Scientist: The target is a DUF4219 domain-containing protein from Araneus ventricosus: MNMPAESSPFAFPKLDGSNYTSWKEDMKVVLMDRGCWSFIIEEDKPCPEQATEKEKFEYDWRKQRCYTTIYQGIERKFLPLIQHTTDGKEAWNILKTNFEPTSKARLAVLIDEFFEIKFNPEEETIGIFCKRVDEKKTQVKEAGFEIPELLISLQLIRRLPAEYVII

The starting nanobody, numbered sequentially along its chain, is: QVQLQESGGGLEQPGGSLRLSCATSGVTGIIEAMGWYRQAPGKQRELVATFRNDGRTNYADFVEGRFTISRDNAKNTVYLQMNGLRPEDTAVYYCHAFIDELGAPTLDEYWGQGTQVTVSS

Co-folded model of the target and the binder:
């Protein structure tokens, strides 16, 4: 039996570990529409002691709504990451830490992928392979590092069979 | 349209009891809390008791255990049982609700018309 992706209550898929960047932007919009985004981006501002009972109730409600909105947007397998809290900002930051690569971590992953690209002569031409290498080079550059041309040449040479290498 | 309808007010002796009721109608969102406020002549309206959607209750200090708020979920009705009435409890009592209209950034607030409670010696 195939296990389908979890149904989302939103117009975008739940966080599944592969879609953090798009999920983050879509969830931000939902949190803004629900009046909750300020809890994510502002310093913790506890409800003032002089607040009326109405203001205290609305503050608690909106803070809880921030958390429950995020909770509904992630796949069940990730709920253990945030179930210890009811704070939406804490939950958001936990998900960010677990799923958003830092610029260094993202760069390291992309560089590793660049050097892991292999030529599959059963599945592609050399032209297609070189295009894949060039596309990954561009991704690495967008992440903040331009791979020296020498390393690009070495990657091509080490991954091609000897009959394709020209010296 | 959301409406809150109070009943059960009236005249009572000190030490007596009254039971206020508030029925809701026209609700399309989620009632997050219901409660009672009161306003004596010449005074500001003040909180008496609240009943939250999760069952938590809160009472003003002046209640001193004499009043009990409760809710009948089947009828969408909240009650205030008022025991040990005192002359200072004389006021207009207002039903209040916070309603989440789903997707809105704030809660909507609704009030009843008020019911008079008079405690005289």
């Amino acid at each position: 039996m195939n296990m389908p992706a979890e149904s989302s209550p939103f117009a975008f898929p739940k966080l599944d570990g592969s879609n953090y960047t798009s999920w983050k932007e879509d969830m931000k919009v939902v949190l803004m529409d629900r009046g909750c985004w300020s809890f994510i981006i502002e310093e913790d501002k506890p409800c003032p002691e002089q607040a009326t009972e109405k203001e205290k109730f609305e503050y608690d409600w909106r803070k809880q709504r921030c958390y429950t909105t995020i909770y509904q947007g992630i796949e069940r397998k990730f709920l253990p990451l945030i179930q210890h809290t009811t704070d939406g900002k804490e939950a958001w930051n936990i998900l960010k830490t677990n799923f958003e690569p830092t610029s260094k971590a993202r760069l390291a992953v992309l560089i590793d992928e660049f050097f892991e690209i292999k030529f599959n002569p059963e599945e592609e031409t050399i032209g297609i392979f070189c295009k894949r290498v060039d596309e990954k080079k561009t991704q690495v550059k967008e992440a903040g590092f331009e791979i020296p041309e020498l390393l690009i040449s070495l990657q091509l040479i080490r991954r091609l069979p000897a009959e394709y290498v020209i010296i | 349209q959301v409406q809150l309808q109070e009943s059960g007010g009236g005249l009572e002796q000190p030490g007596g009891s009254l039971r206020l009721s508030c029925a809701t109608s026209g609700v399309t969102g989620i009632i997050e809390a219901m409660g009672w406020y009161r306003q004596a002549p010449g005074k500001q309206r003040e909180l008496v008791a609240t009943f939250r959607n999760d069952g938590r209750t809160n009472y003003a200090d002046f209640v001193e255990g004499r009043f009990t708020i409760s809710r009948d979920n089947a009828k969408n009705t909240v009650y205030l049982q008022m025991n040990g009435l005192r002359p200072e409890d004389t006021a207009v009592y207002y039903c209040h609700a916070f309603i989440d209209e789903l997707g809105a950034p704030t809660l909507d607030e609704y009030w009843g018309q008020g019911t008079q409670v008079t405690v005289s010696s």

All structures and outcomes here are computed predictions about the interface, not measurements.

Are Glu32 to Trp in CDR1, with Ala104 to Ile and Pro105 to Ala in CDR3, likely to make the binder stickier?

Colleague: No, likely about unchanged, so the starting design remains the parent. Trp32 keeps contact with target Phe57 and Trp61, adds Asp60 and hydrogen-bonds to Gln64. Backbone bonds from binder 104 and 105 to target Arg65 and Arg62 survive. But binder Ala33, Arg52 and Leu107 leave target Phe57, so gains and losses may cancel.

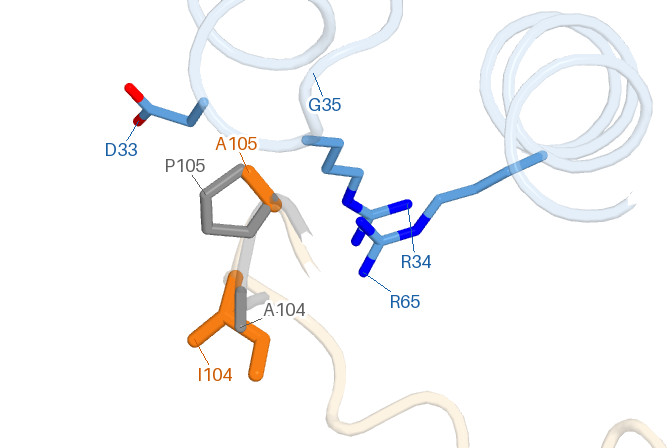
Pro105 to Ala and Ala104 to Ile near target Asp33, Arg34, Gly35 and Arg65, with old side chains gray, new ones orange and target residues blue. Here and below, any dashes link polar atoms that lie close in one sampled model; the text goes by what most predictions agree on, which may be fewer bonds.

Scientist: How would you rate Asp100 to Ser, in CDR3, for affinity?

Colleague: Positive, most likely, and this mutant becomes the parent. Serine still rests against target Trp61 but gives up aspartate's salt bridge to Arg65. The contacts don't explain the gain.

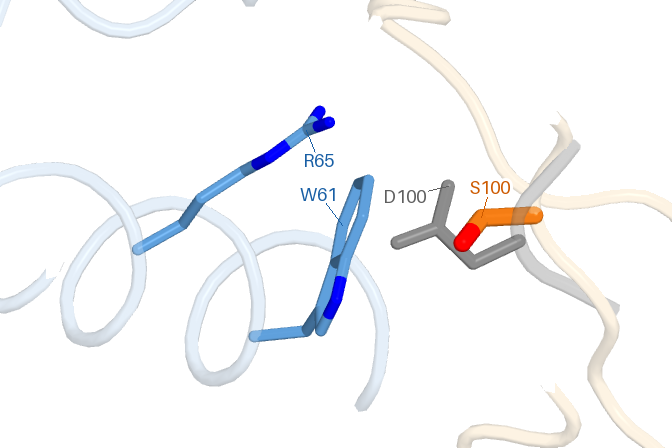
Asp100 to Ser beside target Trp61 and Arg65.

Scientist: Is the mutant with Phe98 to Tyr and Ala104 to Gly, both in CDR3, an improvement?

Colleague: Yes, a predicted improvement, and both edits carry forward. Tyrosine keeps an aromatic ring against target Lys54 and Phe57, and glycine keeps the backbone bond to Arg65. The added hydroxyl or a freer backbone might help, but neither edit can be credited alone.

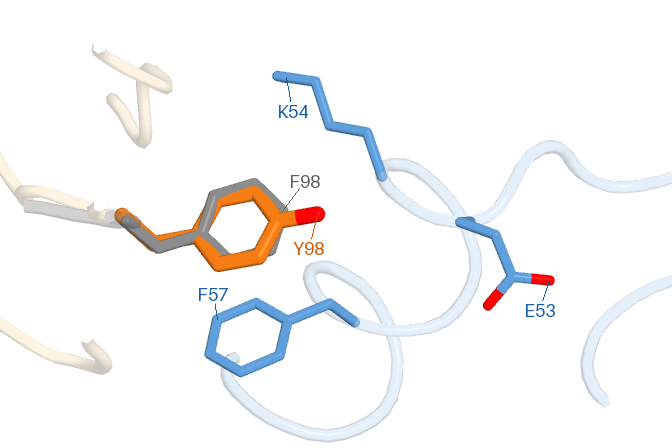
Phe98 to Tyr beside target Glu53, Lys54 and Phe57.

Scientist: Do Arg52 to Met in CDR2 and Gly104 to Tyr improve recognition of the target?

Colleague: No, predicted recognition worsens, and the parent stays. Arg52 lies against target Phe57 and pairs with Asp60, whereas neutral methionine only grazes Phe57. Binder Arg56 also loses its salt bridge to Asp60. Tyr104 keeps the backbone bond to target Arg65, though its bulk may contribute to the decline.

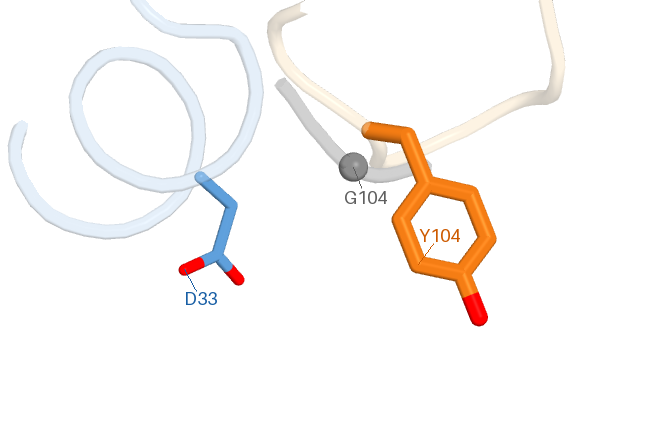
Gly104 to Tyr near target Asp33.

Scientist: Do Glu32 to Asp and, in CDR2, Asp54 to Leu make the binder stick better?

Colleague: No, they make modelled binding worse. The shorter Asp32 preserves the contacts with target Phe57 and Trp61. Leucine's side chain cannot make Asp54's hydrogen bond to target Gln64, and binder Arg52 and Arg56 lose their salt bridges to target Asp60. Disturbing this whole polar patch may be the cost.

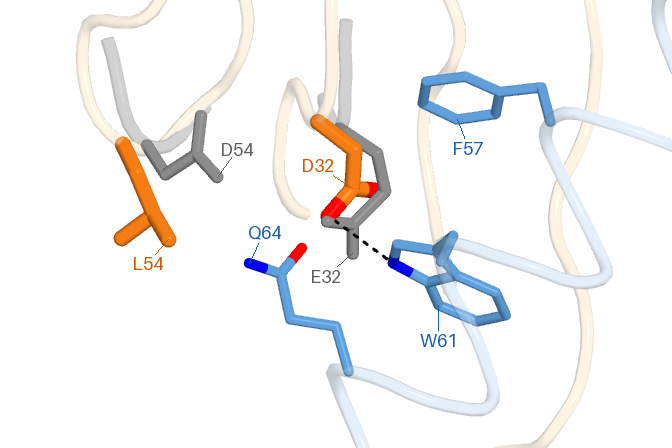
Glu32 to Asp and Asp54 to Leu near target Phe57, Trp61 and Gln64.

Scientist: Does the Arg52 to Ile mutant bind less well than the parent?

Colleague: No, it is predicted to bind about as well, and the parent stays. Isoleucine still packs against target Phe57, although the salt bridges from binder 52 and 56 to Asp60 disappear. Those charge pairs look dispensable, and covering Phe57, which methionine hardly does, may matter more.

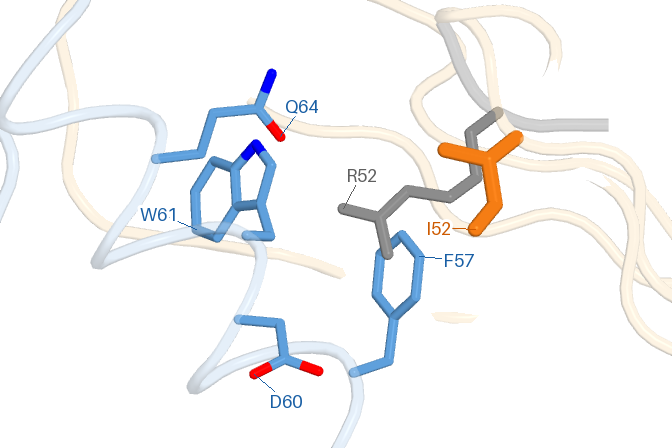
Arg52 to Ile beside target Phe57, Asp60, Trp61 and Gln64.

Scientist: Are Tyr98 to Phe and Leu107 to Asn, both in CDR3, likely to make it stickier?

Colleague: No, likely far less sticky, with no reliable placement on the target. In the parent, Leu107 nestles against target Phe57, Glu58 and Trp61. Polar asparagine seems a poor match for those rings, and is the likelier culprit, since the starting design docks with Phe98.

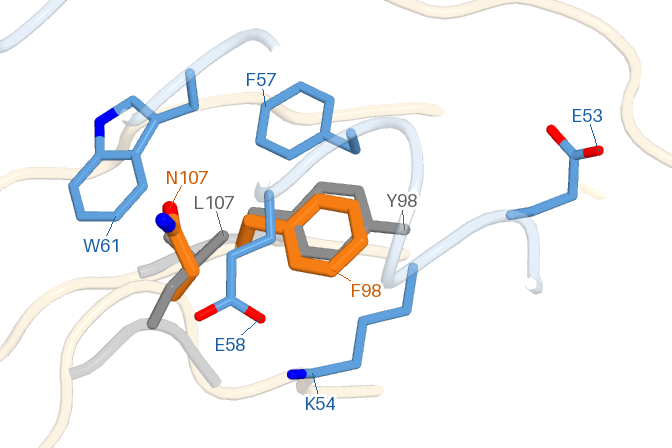
Leu107 to Asn and Tyr98 to Phe, laid onto the parent's pose near target Lys54, Phe57, Glu58 and Trp61.

Scientist: How do Tyr98 to Leu and Gly104 to Ala rate for affinity?

Colleague: Negative, most likely. Leucine still touches target Lys54 and Phe57, and alanine retains the backbone bond to Arg65. A few contacts appear elsewhere, while binder Arg56 releases target Asp60. A flat ring may cover this helix surface better than leucine, but the edit at 104 could also be responsible.

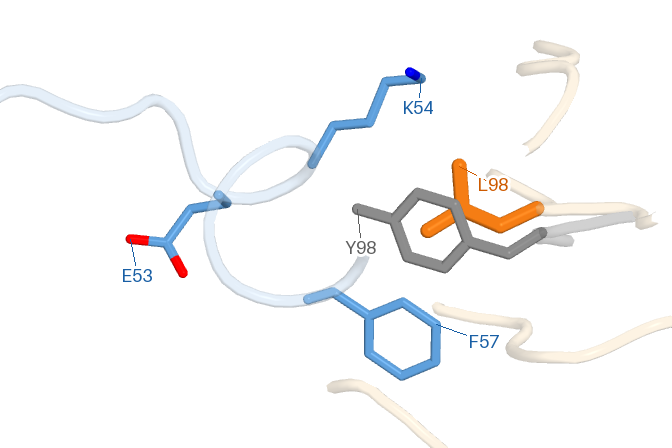
Tyr98 to Leu beside target Glu53, Lys54 and Phe57.

Scientist: Is the mutant with Glu32 to Gln, Tyr98 to Phe and, in CDR3, Gly103 to Arg an improvement?

Colleague: No, it's a predicted step backward. Gln32 keeps its packing but loses the hydrogen bond to target Trp61, while Phe98 touches the same residues as tyrosine. Gly103 only brushes target Asp33, Arg34 and Arg65, and arginine there brings positive charge close to Arg34. Repulsion is plausible, though not isolated.

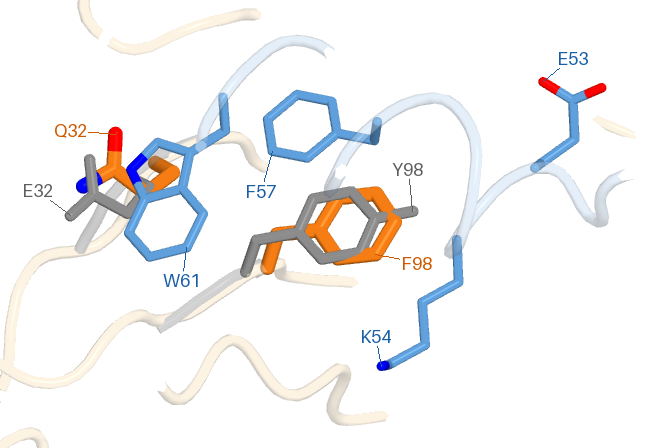
Tyr98 to Phe and Glu32 to Gln near target Lys54, Phe57 and Trp61.

Scientist: Does Pro105 to Ala alone improve recognition?

Colleague: No, predicted recognition worsens. Alanine keeps the backbone bond to target Arg62 and even adds contact with Arg34. With no contact lost, I infer that proline helps by holding the loop's shape. The other edits in the first mutant may have masked that cost.

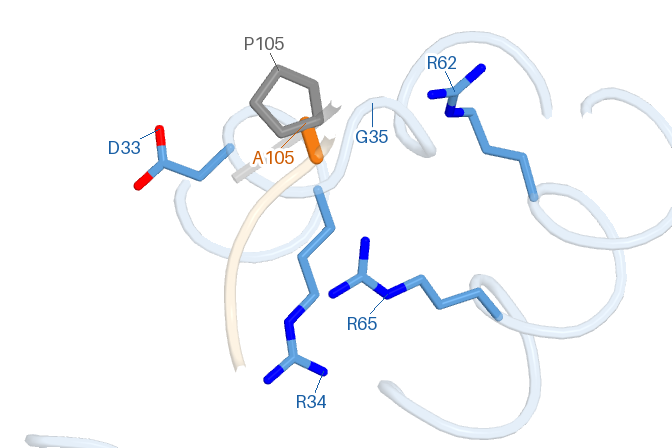
Pro105 to Ala near target Arg34, Arg62 and Arg65.

Scientist: Does Pro105 to Ser make it stick better?

Colleague: No, it makes computed binding worse. Like alanine, serine touches target Arg34 and keeps the backbone bond to Arg62. Its hydroxyl apparently doesn't compensate for losing proline's rigid ring.

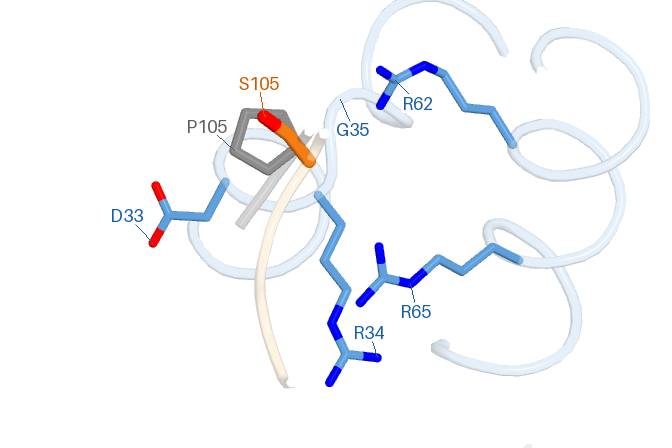
Pro105 to Ser near target Arg34, Arg62 and Arg65.

Scientist: Does the mutant with Ala33 to Val in CDR1, plus Arg52 to Tyr and Arg56 to Ile in CDR2, bind less well?

Colleague: Yes, far less well in the prediction, which finds no convincing docked arrangement. In the parent, Ala33 and Arg52 pack against target Phe57, and Arg56 bonds to Asp60 and Gln64. Since Ile52 is tolerated without the Asp60 bridges, crowding around Phe57 or losing the Gln64 bond may add to the damage.

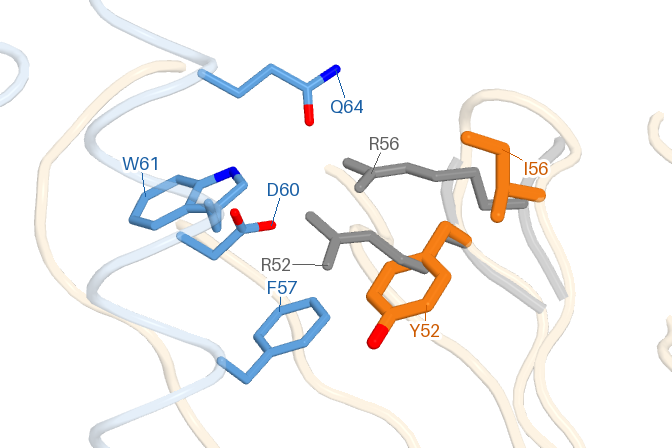
Arg52 to Tyr and Arg56 to Ile, laid onto the parent's pose near target Phe57, Asp60, Trp61 and Gln64.

Scientist: Are Tyr98 to Leu and Pro105 to Asp likely to make it stickier?

Colleague: No, likely far less sticky. Leu98 keeps contact with target Lys54 and Phe57, but binder Arg56 loses Asp60. Asp105 touches target Arg34 and keeps the backbone bond to Arg62, yet forms no salt bridge with either. The costs of losing the aromatic ring and the proline may add up.

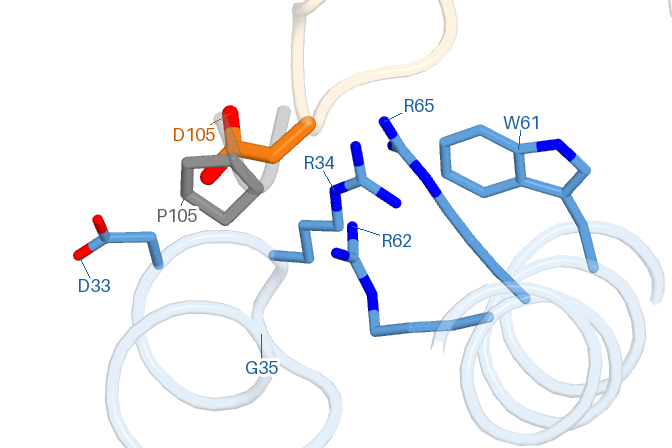
Pro105 to Asp near target Arg34, Arg62 and Arg65.

Scientist: How would you rate Asn58 to Lys in CDR2, with Ser100 to Asp and Leu102 to Ser in CDR3?

Colleague: Positive, most likely, and this mutant becomes the parent. Asp100 stays against target Trp61 and restores the salt bridge to Arg65. Binder 58 and 102 make no lasting contact before or after. Binder Glu32 leaves target Phe57, but CDR3 engages further: Gly103's backbone bonds to Arg65, Thr106 touches Glu58, and Leu107's backbone bonds to Glu58. Because serine beat aspartate at 100 earlier, the benefit probably depends on the surrounding sequence.

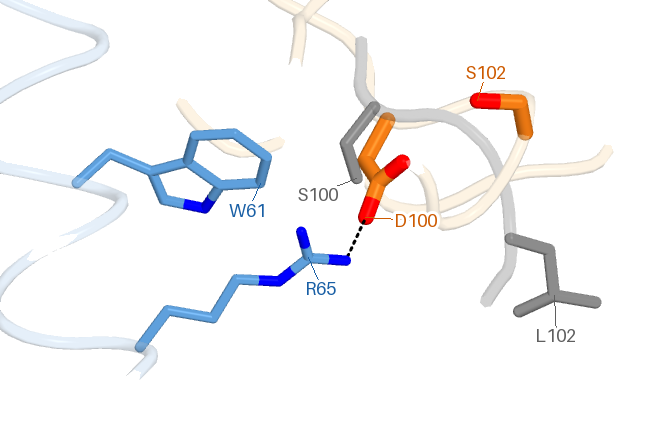
Ser100 to Asp and Leu102 to Ser near target Trp61 and Arg65.

Scientist: Is the mutant with Gly104 to His and Pro105 to Leu an improvement?

Colleague: No, it's a large predicted step backward. The backbone bonds to target Arg65 and Arg62 persist, Leu105 touches Arg34, and binder Lys58 even pairs with target Glu53. Contacts alone don't explain this, but replacing a glycine-proline pair with bulky residues may strain the loop.

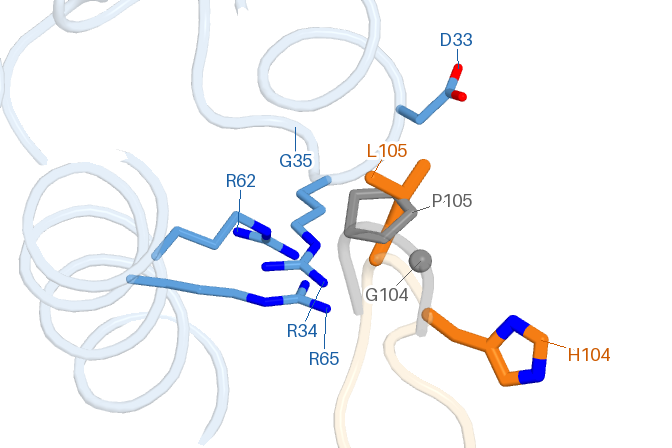
Pro105 to Leu and Gly104 to His near target Arg34, Arg62 and Arg65.

Scientist: Do Arg52 to Lys, Asp100 to Tyr and Leu107 to Arg improve recognition?

Colleague: No, predicted recognition worsens sharply, and no dependable binding mode emerges. Lysine keeps the charge at 52, but tyrosine removes the acid facing target Arg65. Arginine puts a charge where leucine meets target Phe57 and Trp61. That echoes the Asn107 mutant, though neither isolates position 107.

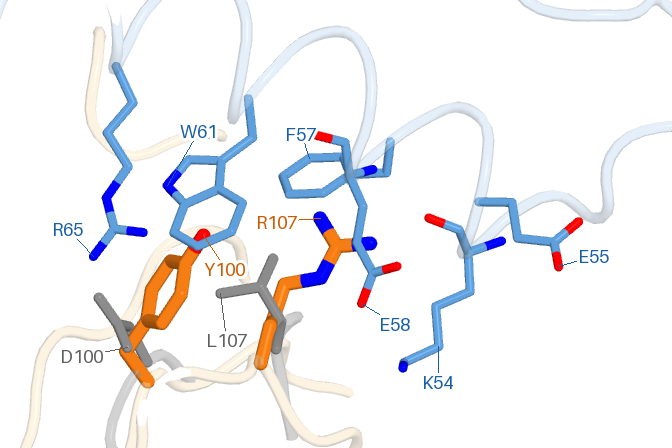
Leu107 to Arg and Asp100 to Tyr, laid onto the parent's pose near target Phe57, Glu58, Trp61 and Arg65.

Scientist: Do Asp100 to Glu and Gly104 to Pro make it stick better?

Colleague: No, they make modelled binding much worse. Glutamate preserves the contacts with target Trp61 and Arg65. Proline packs against target Arg34, Trp61 and Arg65, but the backbone bonds from binder 103 and 104 to Arg65 vanish. Its ring restricts the backbone and probably reshapes this turn.

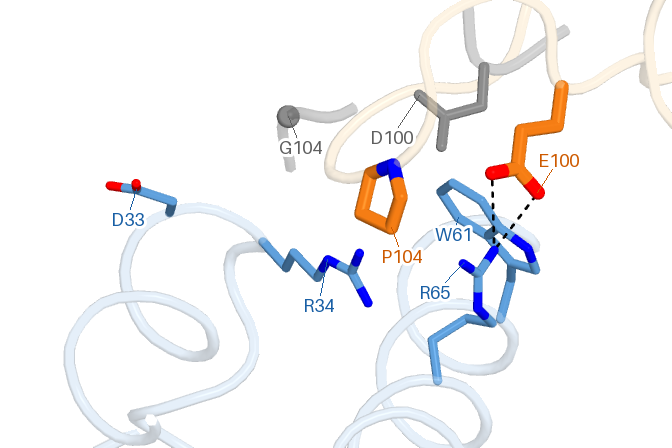
Gly104 to Pro and Asp100 to Glu near target Arg34, Trp61 and Arg65.

Scientist: Does the mutant with Gly103 to Ile and Glu109 to Tyr, both in CDR3, bind less well?

Colleague: Yes, it is expected to bind far less well. Tyr109 touches target Lys54 as glutamate does, but Ile103 loses the backbone bond to Arg65. Binder Thr106 leaves target Glu58, and Leu107 loses its backbone bonds to Lys54 and Glu58. Despite gains outside CDR3, the loop seems to loosen, perhaps because branched isoleucine cannot adopt glycine's shape.

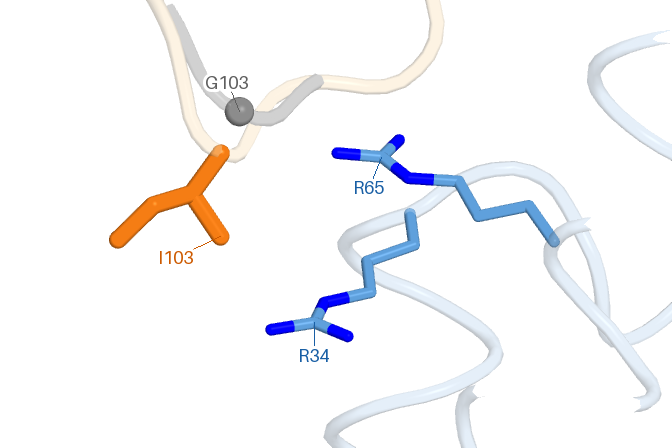
Gly103 to Ile near target Arg34 and Arg65.

Scientist: Which design is best overall?

Colleague: The current parent, carrying Asn58 to Lys, Phe98 to Tyr, Leu102 to Ser and Ala104 to Gly, with Asp100 restored. It is predicted to bind far better than the start, with moderate confidence in its interface.

Its sequence is: QVQLQESGGGLEQPGGSLRLSCATSGVTGIIEAMGWYRQAPGKQRELVATFRNDGRTKYADFVEGRFTISRDNAKNTVYLQMNGLRPEDTAVYYCHAYIDESGGPTLDEYWGQGTQVTVSS

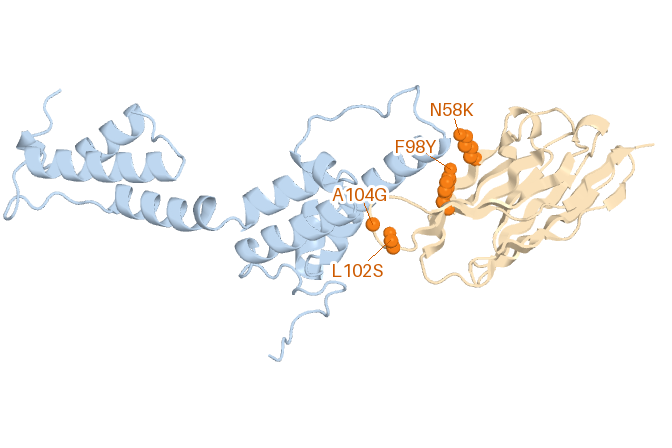
The whole final complex, with the target pale blue, the binder pale orange and side chains that differ from the start as orange spheres.

Scientist: What does this target want from a binder?

Colleague: The predictions favor covering the helical face around target Phe57 and Trp61, mainly with CDR3. On the binder, that means aromatic Tyr98, hydrophobic Leu107 and small Ala33, with Glu32 hydrogen-bonding to target Trp61 and Glu109 against target Lys54. Binder Arg52 and Arg56 complement target Asp60 and Gln64, although isoleucine serves about as well at 52. At binder 100, aspartate or serine suits, depending on context.

They also favor Gly103, Gly104 and Pro105 in the binder, whose backbone bonds to target Arg65 and Arg62. Replacing that proline is the clearest thing to avoid. With less certainty, since these edits come in combinations, avoid bulk or positive charge at 103, proline or large rings at 104, leucine at 98, and polar or charged side chains at 107.